# Fitting a nanobody to a putative zinc-binding protein

How can a binder grip a surface where nonpolar side chains lie among charges of both signs? It must cover the greasy patches while leaving nearby polar groups with partners or water. A site formed by helices, strands and loops on a putative zinc-binding protein from Pseudodesulfovibrio poses this problem. All structures and outcomes here are computed, and none is measured.

Target: MAGDPKFAKLIFSCSGCADVGEIADQTARRLTRDGVGRMFCLASMAAGIEKKIKIAQDADKVLVMDGCPLDCASKTLAAADIPWTARLRMTDQGFDKGESPATPERIDLAADIARKAFES

Starting nanobody: QVQLQESGGGLVQPGGSLRLSCAASGDISSDSFMGWYRQAPGHQRELVAVKLSEDRDIYTESVKGRFTISRDNARKMVYLQMNSLKPEDTAVYYCNAIDPRRVVEGGGNGSYWGQGTQVTVSS

Modelled complex:
Amino acid sequence: MAGDPKFAKLIFSCSGCADVGEIADQTARRLTRDGVGRMFCLASMAAGIEKKIKIAQDADKVLVMDGCPLDCASKTLAAADIPWTARLRMTDQGFDKGESPATPERIDLAADIARKAFES
Amino acid sequence: QVQLQESGGGLVQPGGSLRLSCAASGDISSDSFMGWYRQAPGHQRELVAVKLSEDRDIYTESVKGRFTISRDNARKMVYLQMNSLKPEDTAVYYCNAIDPRRVVEGGGNGSYWGQGTQVTVSS
């Protein structure tokens, strides 16, 4: 339960409905495939699934990535009392909402930014 | 505080070359990502080139093989060598730096922009 290495490094992203949100979502999936951390279900935090919330609260490191200033992922974690150790908003990283299709180049850049933020 | 100042823009004939320079001042990490974006009137700002960590660079397709980004961390400089310039390269070119390790009270912002330098490719 507490301290499970499988859940030591968790990654949350917003739902990805906007282009910058898609970048956040695809980045979370890329980081998971690369072994940087494990993408965890944001919806289970919002739905109040107690066992998953406790897993997230017990993680050693948490990265949260929002697409735009609405900060839906960050606000969802805050409402469930899940602290983060690193936080990114894609619109702070040179990606303008509505003008930033989730191309491979943008996802490559976002993944490198997120990896450095998460490892620091 | 990080400040970025571009230079090297100007008027050049098609087929010509320019080298843009961006001087960074302030507390900028060698782990930052520095790059160039451009914006023509009536168009969205687009990524041109970004110097990633290690030896990997990102270029937008229309400039591959013609533009080369380079970085001098000791001098806090990033450069864009633009060869074989075309009229469609006409734009204001902006230097950008992203420092994902910076955490600022009140929500953090690790992205910095210069004021831009005009590049005009015309006969």

Numbering is sequential along each chain. Mutations are always in the binder, and target residues are marked as such.

## Trial 1: Gly107Glu + Ser111Ala

Q: How do these CDR3 mutations affect the starting design?

A: The predicted effect is neutral. Ser111 hydrogen-bonds to the backbone of target Asp92, while Ala111, lacking a hydroxyl, only grazes that region. Glu107 finds no steady partner, and Arg101 leaves target Ser120. The lost bond appears dispensable, and the starting design stays.

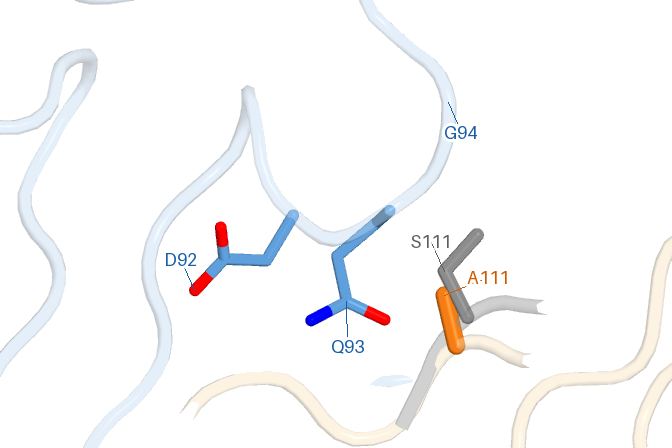
Ser111Ala beside target Asp92, Gln93 and Gly94, with the old side chain gray, the new one orange and target residues blue. The close-ups each come from a single predicted structure, whose polar contacts are dashed; the text follows the consensus of the predictions, so the two can differ.

## Trial 2: Val103Ile + Val104Leu + Gly107Glu

Q: What follows from enlarging these CDR3 residues?

A: The variant ranks worse than the start, and cannot be placed reliably. Neither valine has a steady contact to lose, and Gly107 merely brushes target Arg87, so the contacts offer no explanation.

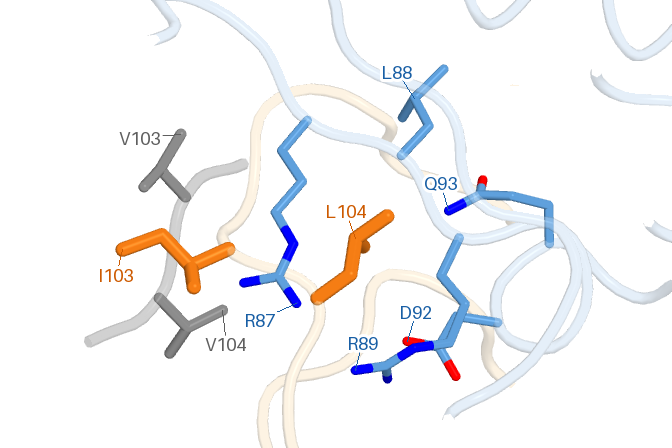
Val103Ile and Val104Leu with target Arg87, Leu88, Arg89, Asp92 and Gln93.

## Trial 3: Ser53Asn + Ile58Val + Ile98Tyr + Asn109Ser

Q: How does this CDR2 and CDR3 combination fare?

A: It underperforms in silico, and its position is uncertain. In the starting design, Ile58 rests on target Glu105 and Leu109, Ile98 on target Gln93 and Ile113, and Asn109 on target Asp92. Valine may reach too little and tyrosine may crowd its neighbors.

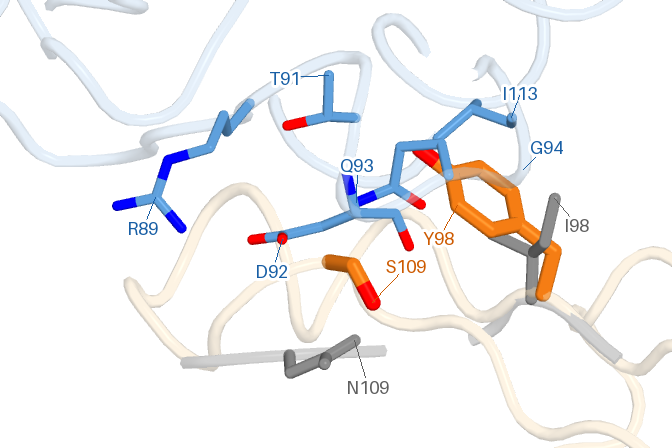
Ile98Tyr and Asn109Ser overlaid on the earlier pose, near target Asp92, Gln93 and Ile113.

## Trial 4: Phe33Gln + Ile58Leu + Tyr59Gly + Gly107Ala

Q: What happens when all three CDRs change?

A: Predicted affinity decreases, and no dependable binding arrangement emerges. Phe33 in CDR1 lies across target Leu109, Asp112, Ile113 and Lys116. Polar glutamine probably covers this patch less well than a ring, though the other mutations may contribute.

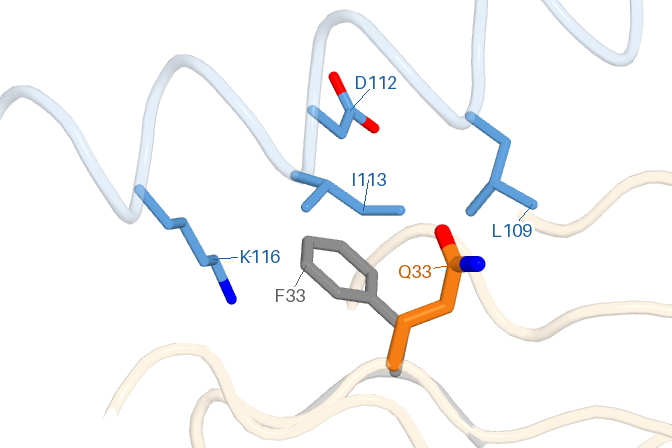
Phe33Gln overlaid on the earlier pose, with target Leu109, Asp112, Ile113 and Lys116.

## Trial 5: Ser53Trp + Ile58Arg + Ile98Asp + Arg101Gln

Q: What does this set, which charges two isoleucine positions, do?

A: The predicted effect is negative, with the pose unresolved. Ile58 and Ile98 contact target Leu109 and Ile113, respectively. Charged replacements would plausibly pay to shed water beside these nonpolar partners.

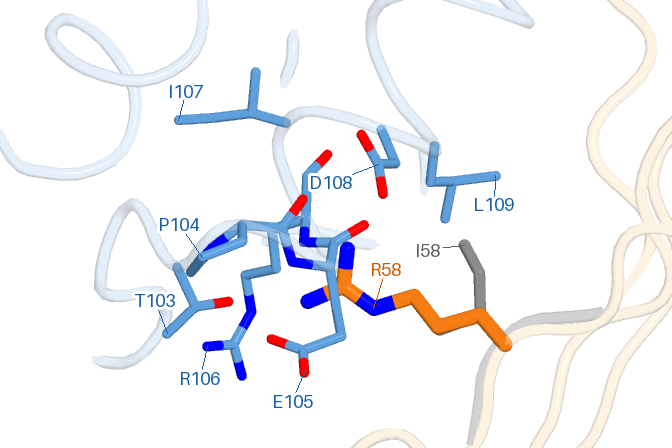
Ile58Arg overlaid on the earlier pose, near target Glu105, Asp108 and Leu109.

## Trial 6: Asp31Ser + Phe33Trp + Ile98Arg + Ser111Thr

Q: How do these CDR1 and CDR3 mutations compare with the start?

A: They rank worse, giving no trustworthy placement. Serine cannot keep Asp31's salt bridge to target Lys116, and tryptophan and arginine may fit poorly around target Ile113. The starting design remains the best design so far.

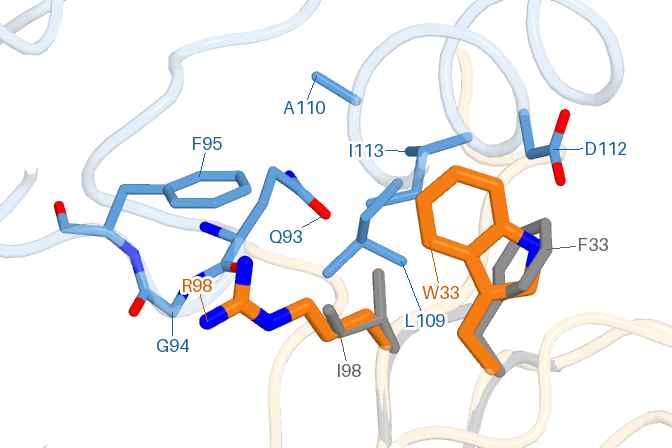
Phe33Trp and Ile98Arg overlaid on the earlier pose, near target Gln93, Leu109, Asp112 and Ile113.

## Trial 7: Phe33Tyr + Pro100Met + Gly108Pro

Q: What comes of adding a hydroxyl in CDR1 and moving a proline within CDR3?

A: Predicted affinity increases greatly. Tyr33 keeps the ring's contacts and adds hydrogen bonds to target Asp112 and the backbone of target Asp112 and Ile113. Met100 retains proline's contacts with target Ile113 and Lys116 and reaches target Ala117. Pro108 has no steady partner. Framework residues Gln44, Arg45 and Leu47 gain contacts, while Asp31 loses a backbone hydrogen bond.

Tyrosine seems suited to a greasy patch with a polar rim, but its share is not isolated. All three mutations carry forward.

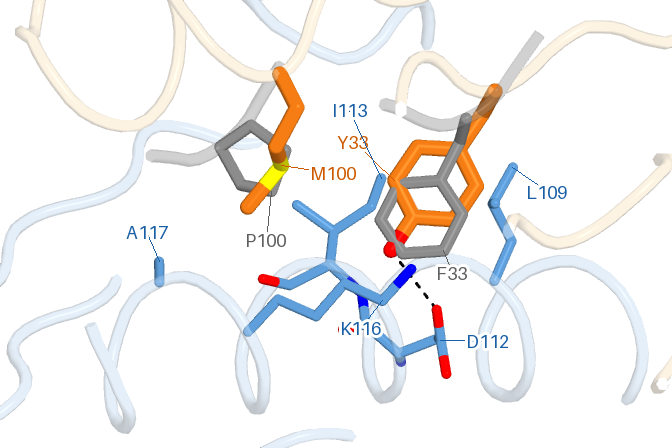
Phe33Tyr and Pro100Met with target Leu109, Asp112, Ile113, Lys116 and Ala117.

## Trial 8: Tyr33Arg + Val50Tyr + Ile98Phe

Q: How does the complex respond to one new charge and two new rings?

A: The set is predicted to destabilize it severely, leaving the pose in doubt. Arg33 removes the ring over target Leu109 and Ile113. Aromatics may also crowd the spaces where Val50 meets target Leu109 and Ile98 meets target Gln93 and Ile113.

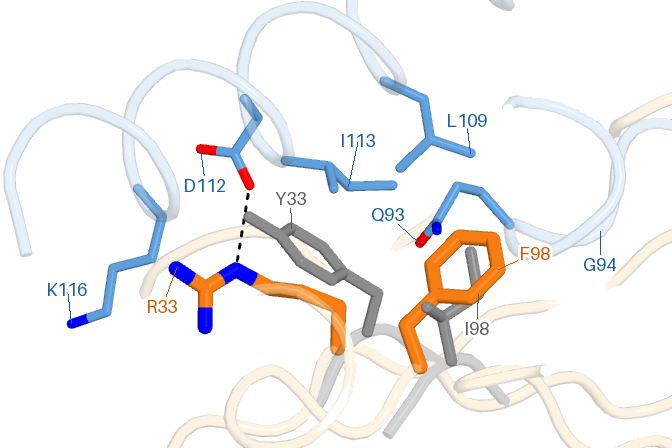
Tyr33Arg and Ile98Phe with target Gln93, Leu109, Asp112, Ile113 and Lys116.

## Trial 9: Ser32Asp + Val103Ile + Val104Leu + Ser111Ala

Q: How do three earlier mutations and a CDR1 aspartate fare now?

A: They outperform the best design so far in silico, and all four are kept. Ile103 adds target Asp92 to valine's contact with target Gln93. Leu104 settles against target Ala117, which Met100 releases. Ala111 forms a backbone-to-backbone hydrogen bond with target Asp92, and position 32 stays out of steady contact. The contrast with trial 2 suggests that the longer side chains depend on their surroundings.

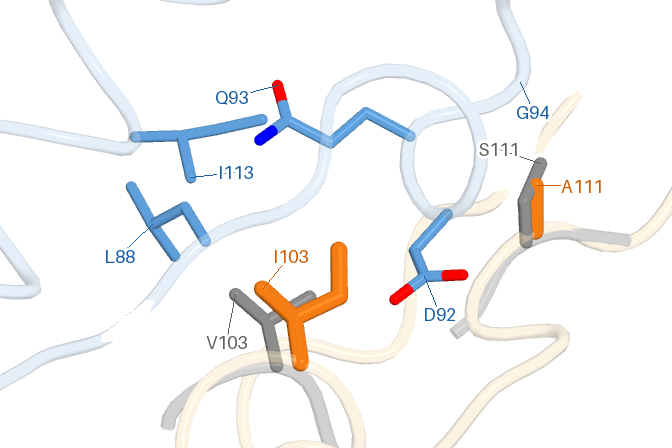
Val103Ile and Ser111Ala with target Leu88, Asp92, Gln93 and Ile113.

## Trial 10: Leu52Asp + Ile98Val + Ile103Val

Q: What do a CDR2 acid and two shorter CDR3 side chains bring?

A: Predicted affinity decreases. Leu52 leans on target Asp112, whereas Asp52 sets a like charge beside it, although it pairs with target Lys116. Val98 loses target Ile113, and Val103 makes only glancing contacts. Repulsion and looser packing probably outweigh the salt bridge.

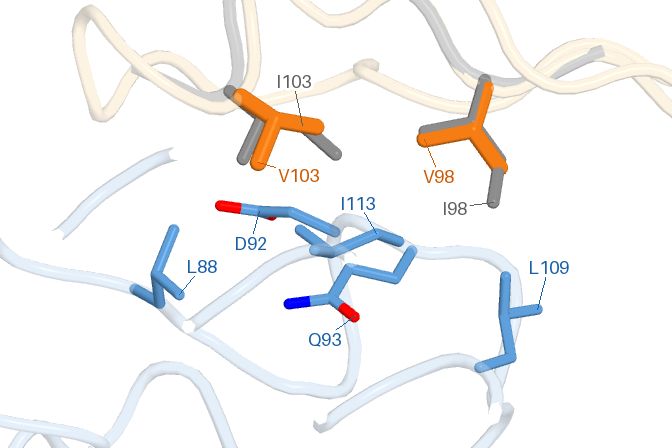
Ile103Val and Ile98Val with target Leu88, Asp92, Gln93, Leu109 and Ile113.

## Trial 11: Ile98Pro + Asn109Leu

Q: What is the effect of this CDR3 pair?

A: The variant ranks far worse, with no reliable pose. Asn109 only skims target Asp92, whereas Ile98 sits against target Gln93 and Ile113. Proline may disturb that packing and distort the loop's base.

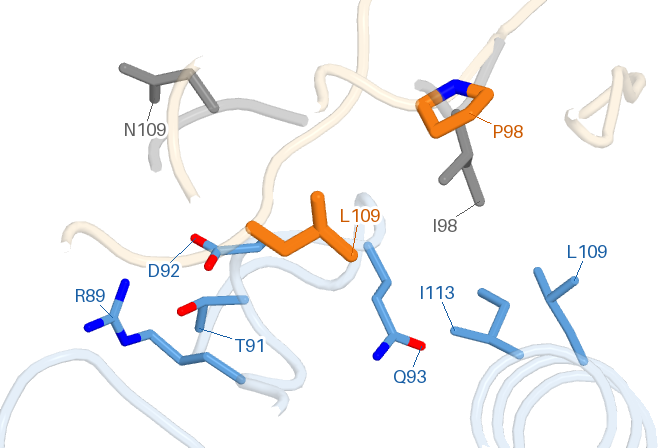
Asn109Leu and Ile98Pro overlaid on the earlier pose, near target Asp92, Gln93 and Ile113.

## Trial 12: Tyr33Asp + Ile58Val + Gly107Asn

Q: How does an acid at position 33 fare alongside these two mutations?

A: The predicted effect is negative. Asp33 forms a salt bridge with target Lys116, but loses tyrosine's hydrogen bonds and its cover of target Ile113, and brings a like charge near target Asp112. Val58 no longer reaches target Leu109, and Asn107 has no steady partner. New contacts from Arg45 and Leu52 apparently do not compensate.

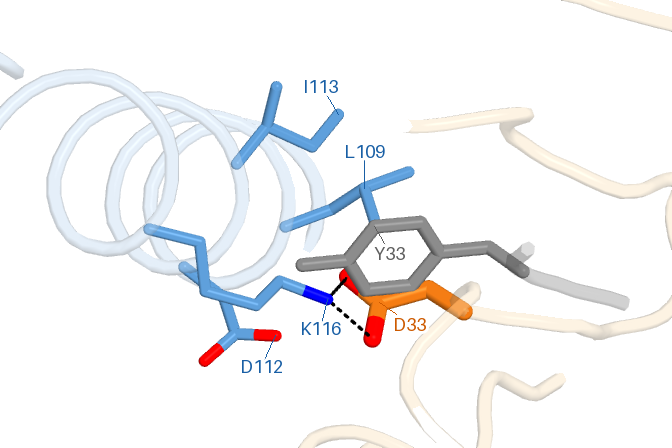
Tyr33Asp with target Leu109, Asp112, Ile113 and Lys116.

## Trial 13: Ile98Leu + Gly107Glu

Q: What follows from an isomer swap and an acid in CDR3?

A: The pair is predicted to stabilize the complex, and both carry forward. Leu98 keeps target Gln93 but loses target Ile113, while Glu107, like glycine, just brushes target Asp92. Leu104 takes over target Lys116 from Met100, and Ala111 loses its backbone bond. Arg56 no longer lies near the like charge of target Arg115, which may help, but the contacts do not clearly explain the gain.

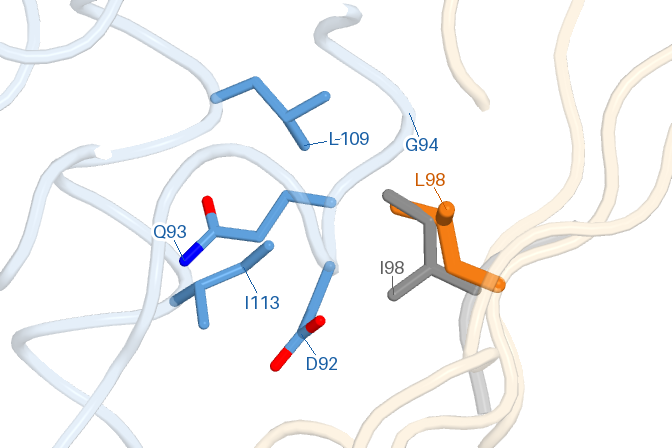
Ile98Leu with target Asp92, Gln93, Gly94, Leu109 and Ile113.

## Trial 14: Leu98Phe + Pro108Ser

Q: How do a ring at 98 and a more flexible residue at 108 rank?

A: They rank far worse. Phe98 adds target Gly94 and Leu109 to its contacts, and Tyr33 gains hydrogen bonds, yet Ile103 loses its hold on target Asp92 and Gln93. Ser108, like proline, hardly meets the target. Either the ring or the loosened backbone may shift CDR3.

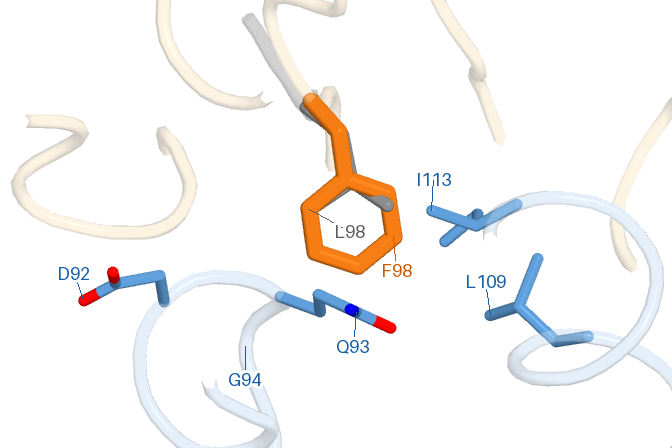
Leu98Phe with target Asp92, Gln93, Gly94, Leu109 and Ile113.

## Trial 15: Leu52His + Ile103Ser

Q: What happens when these aliphatic residues turn polar?

A: Predicted affinity decreases sharply. Ser103 gives up target Asp92 and Gln93, and His52 moves from target Asp112 to Lys116. Target Asp112 loses its hydrogen bond with Tyr33 and its salt bridge with Arg56. Binder Asp55 approaches that acid while pairing with target Lys116. Both regions seem to suffer.

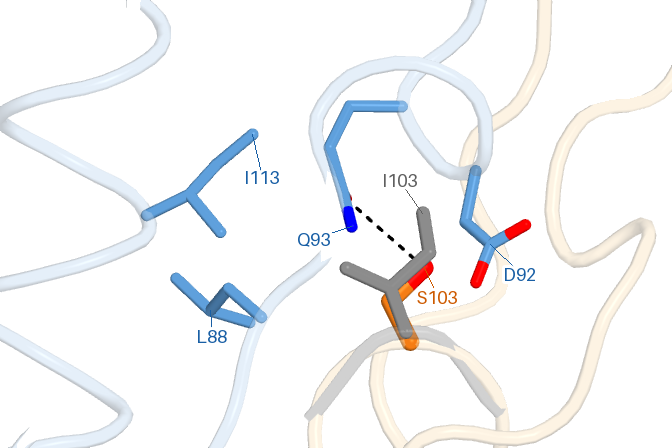
Ile103Ser with target Leu88, Asp92, Gln93 and Ile113.

## Trial 16: Ile103Ser + Leu104Glu

Q: What do neighboring polar residues do in CDR3?

A: They underperform by a wide margin in silico. Ile103 lies against target Asp92 and Gln93, and Leu104 against target Lys116 and Ala117, but neither replacement keeps a steady contact. Tyr33 also stops packing against target Lys116. The polar pair probably prefers water.

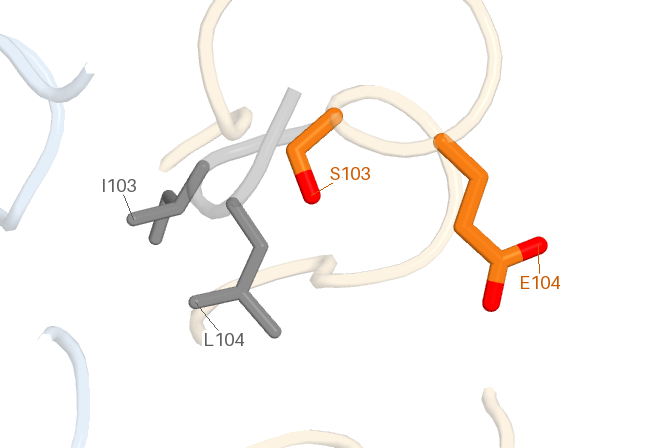
Leu104Glu and Ile103Ser, with the old binder overlaid on the new pose and no target residue close enough to draw.

## The final design

The design from trial 13 is the best overall and ranks far better than the start, with a confidently predicted interface. It carries Ser32Asp + Phe33Tyr + Ile98Leu + Pro100Met + Val103Ile + Val104Leu + Gly107Glu + Gly108Pro + Ser111Ala.

Final sequence: QVQLQESGGGLVQPGGSLRLSCAASGDISSDDYMGWYRQAPGHQRELVAVKLSEDRDIYTESVKGRFTISRDNARKMVYLQMNSLKPEDTAVYYCNALDMRRILEGEPNGAYWGQGTQVTVSS

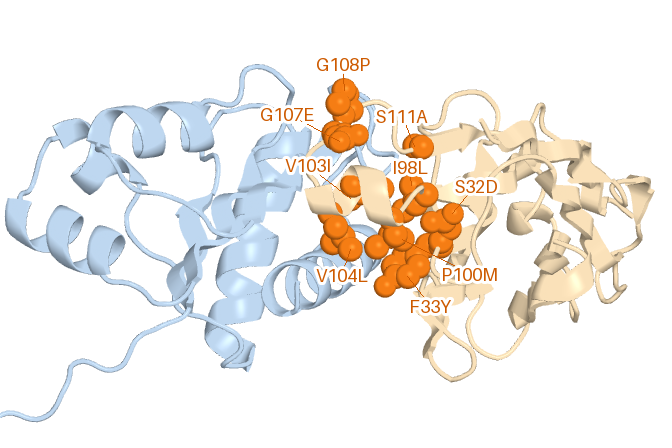
The final complex, with the target pale blue, the binder pale orange and side chains that differ from the start as orange spheres.

## What this target wants

No mutation is tested alone, so each preference is an inference. The predictions favor tyrosine at binder position 33, covering target Leu109 and Ile113 while hydrogen-bonding to target Asp112. Aliphatic Leu47, Val50 and Ile58 surround target Leu109, and Leu52 and Arg56 meet target Asp112 through packing and a salt bridge. Framework Gln44, Arg45 and Thr60 add hydrogen bonds at target Gly98, Arg106 and Glu105.

In CDR3, the predictions favor nonpolar, nonaromatic side chains: Leu98 at target Gln93, Met100 at target Ile113, Ile103 at target Asp92 and Gln93, and Leu104 at target Lys116 and Ala117. They disfavor sets with rings, charges or proline at 98, small or polar residues at 103, or glutamate at 104. They also disfavor acids at 33 or 52, where pairing with target Lys116 brings a like charge close to target Asp112.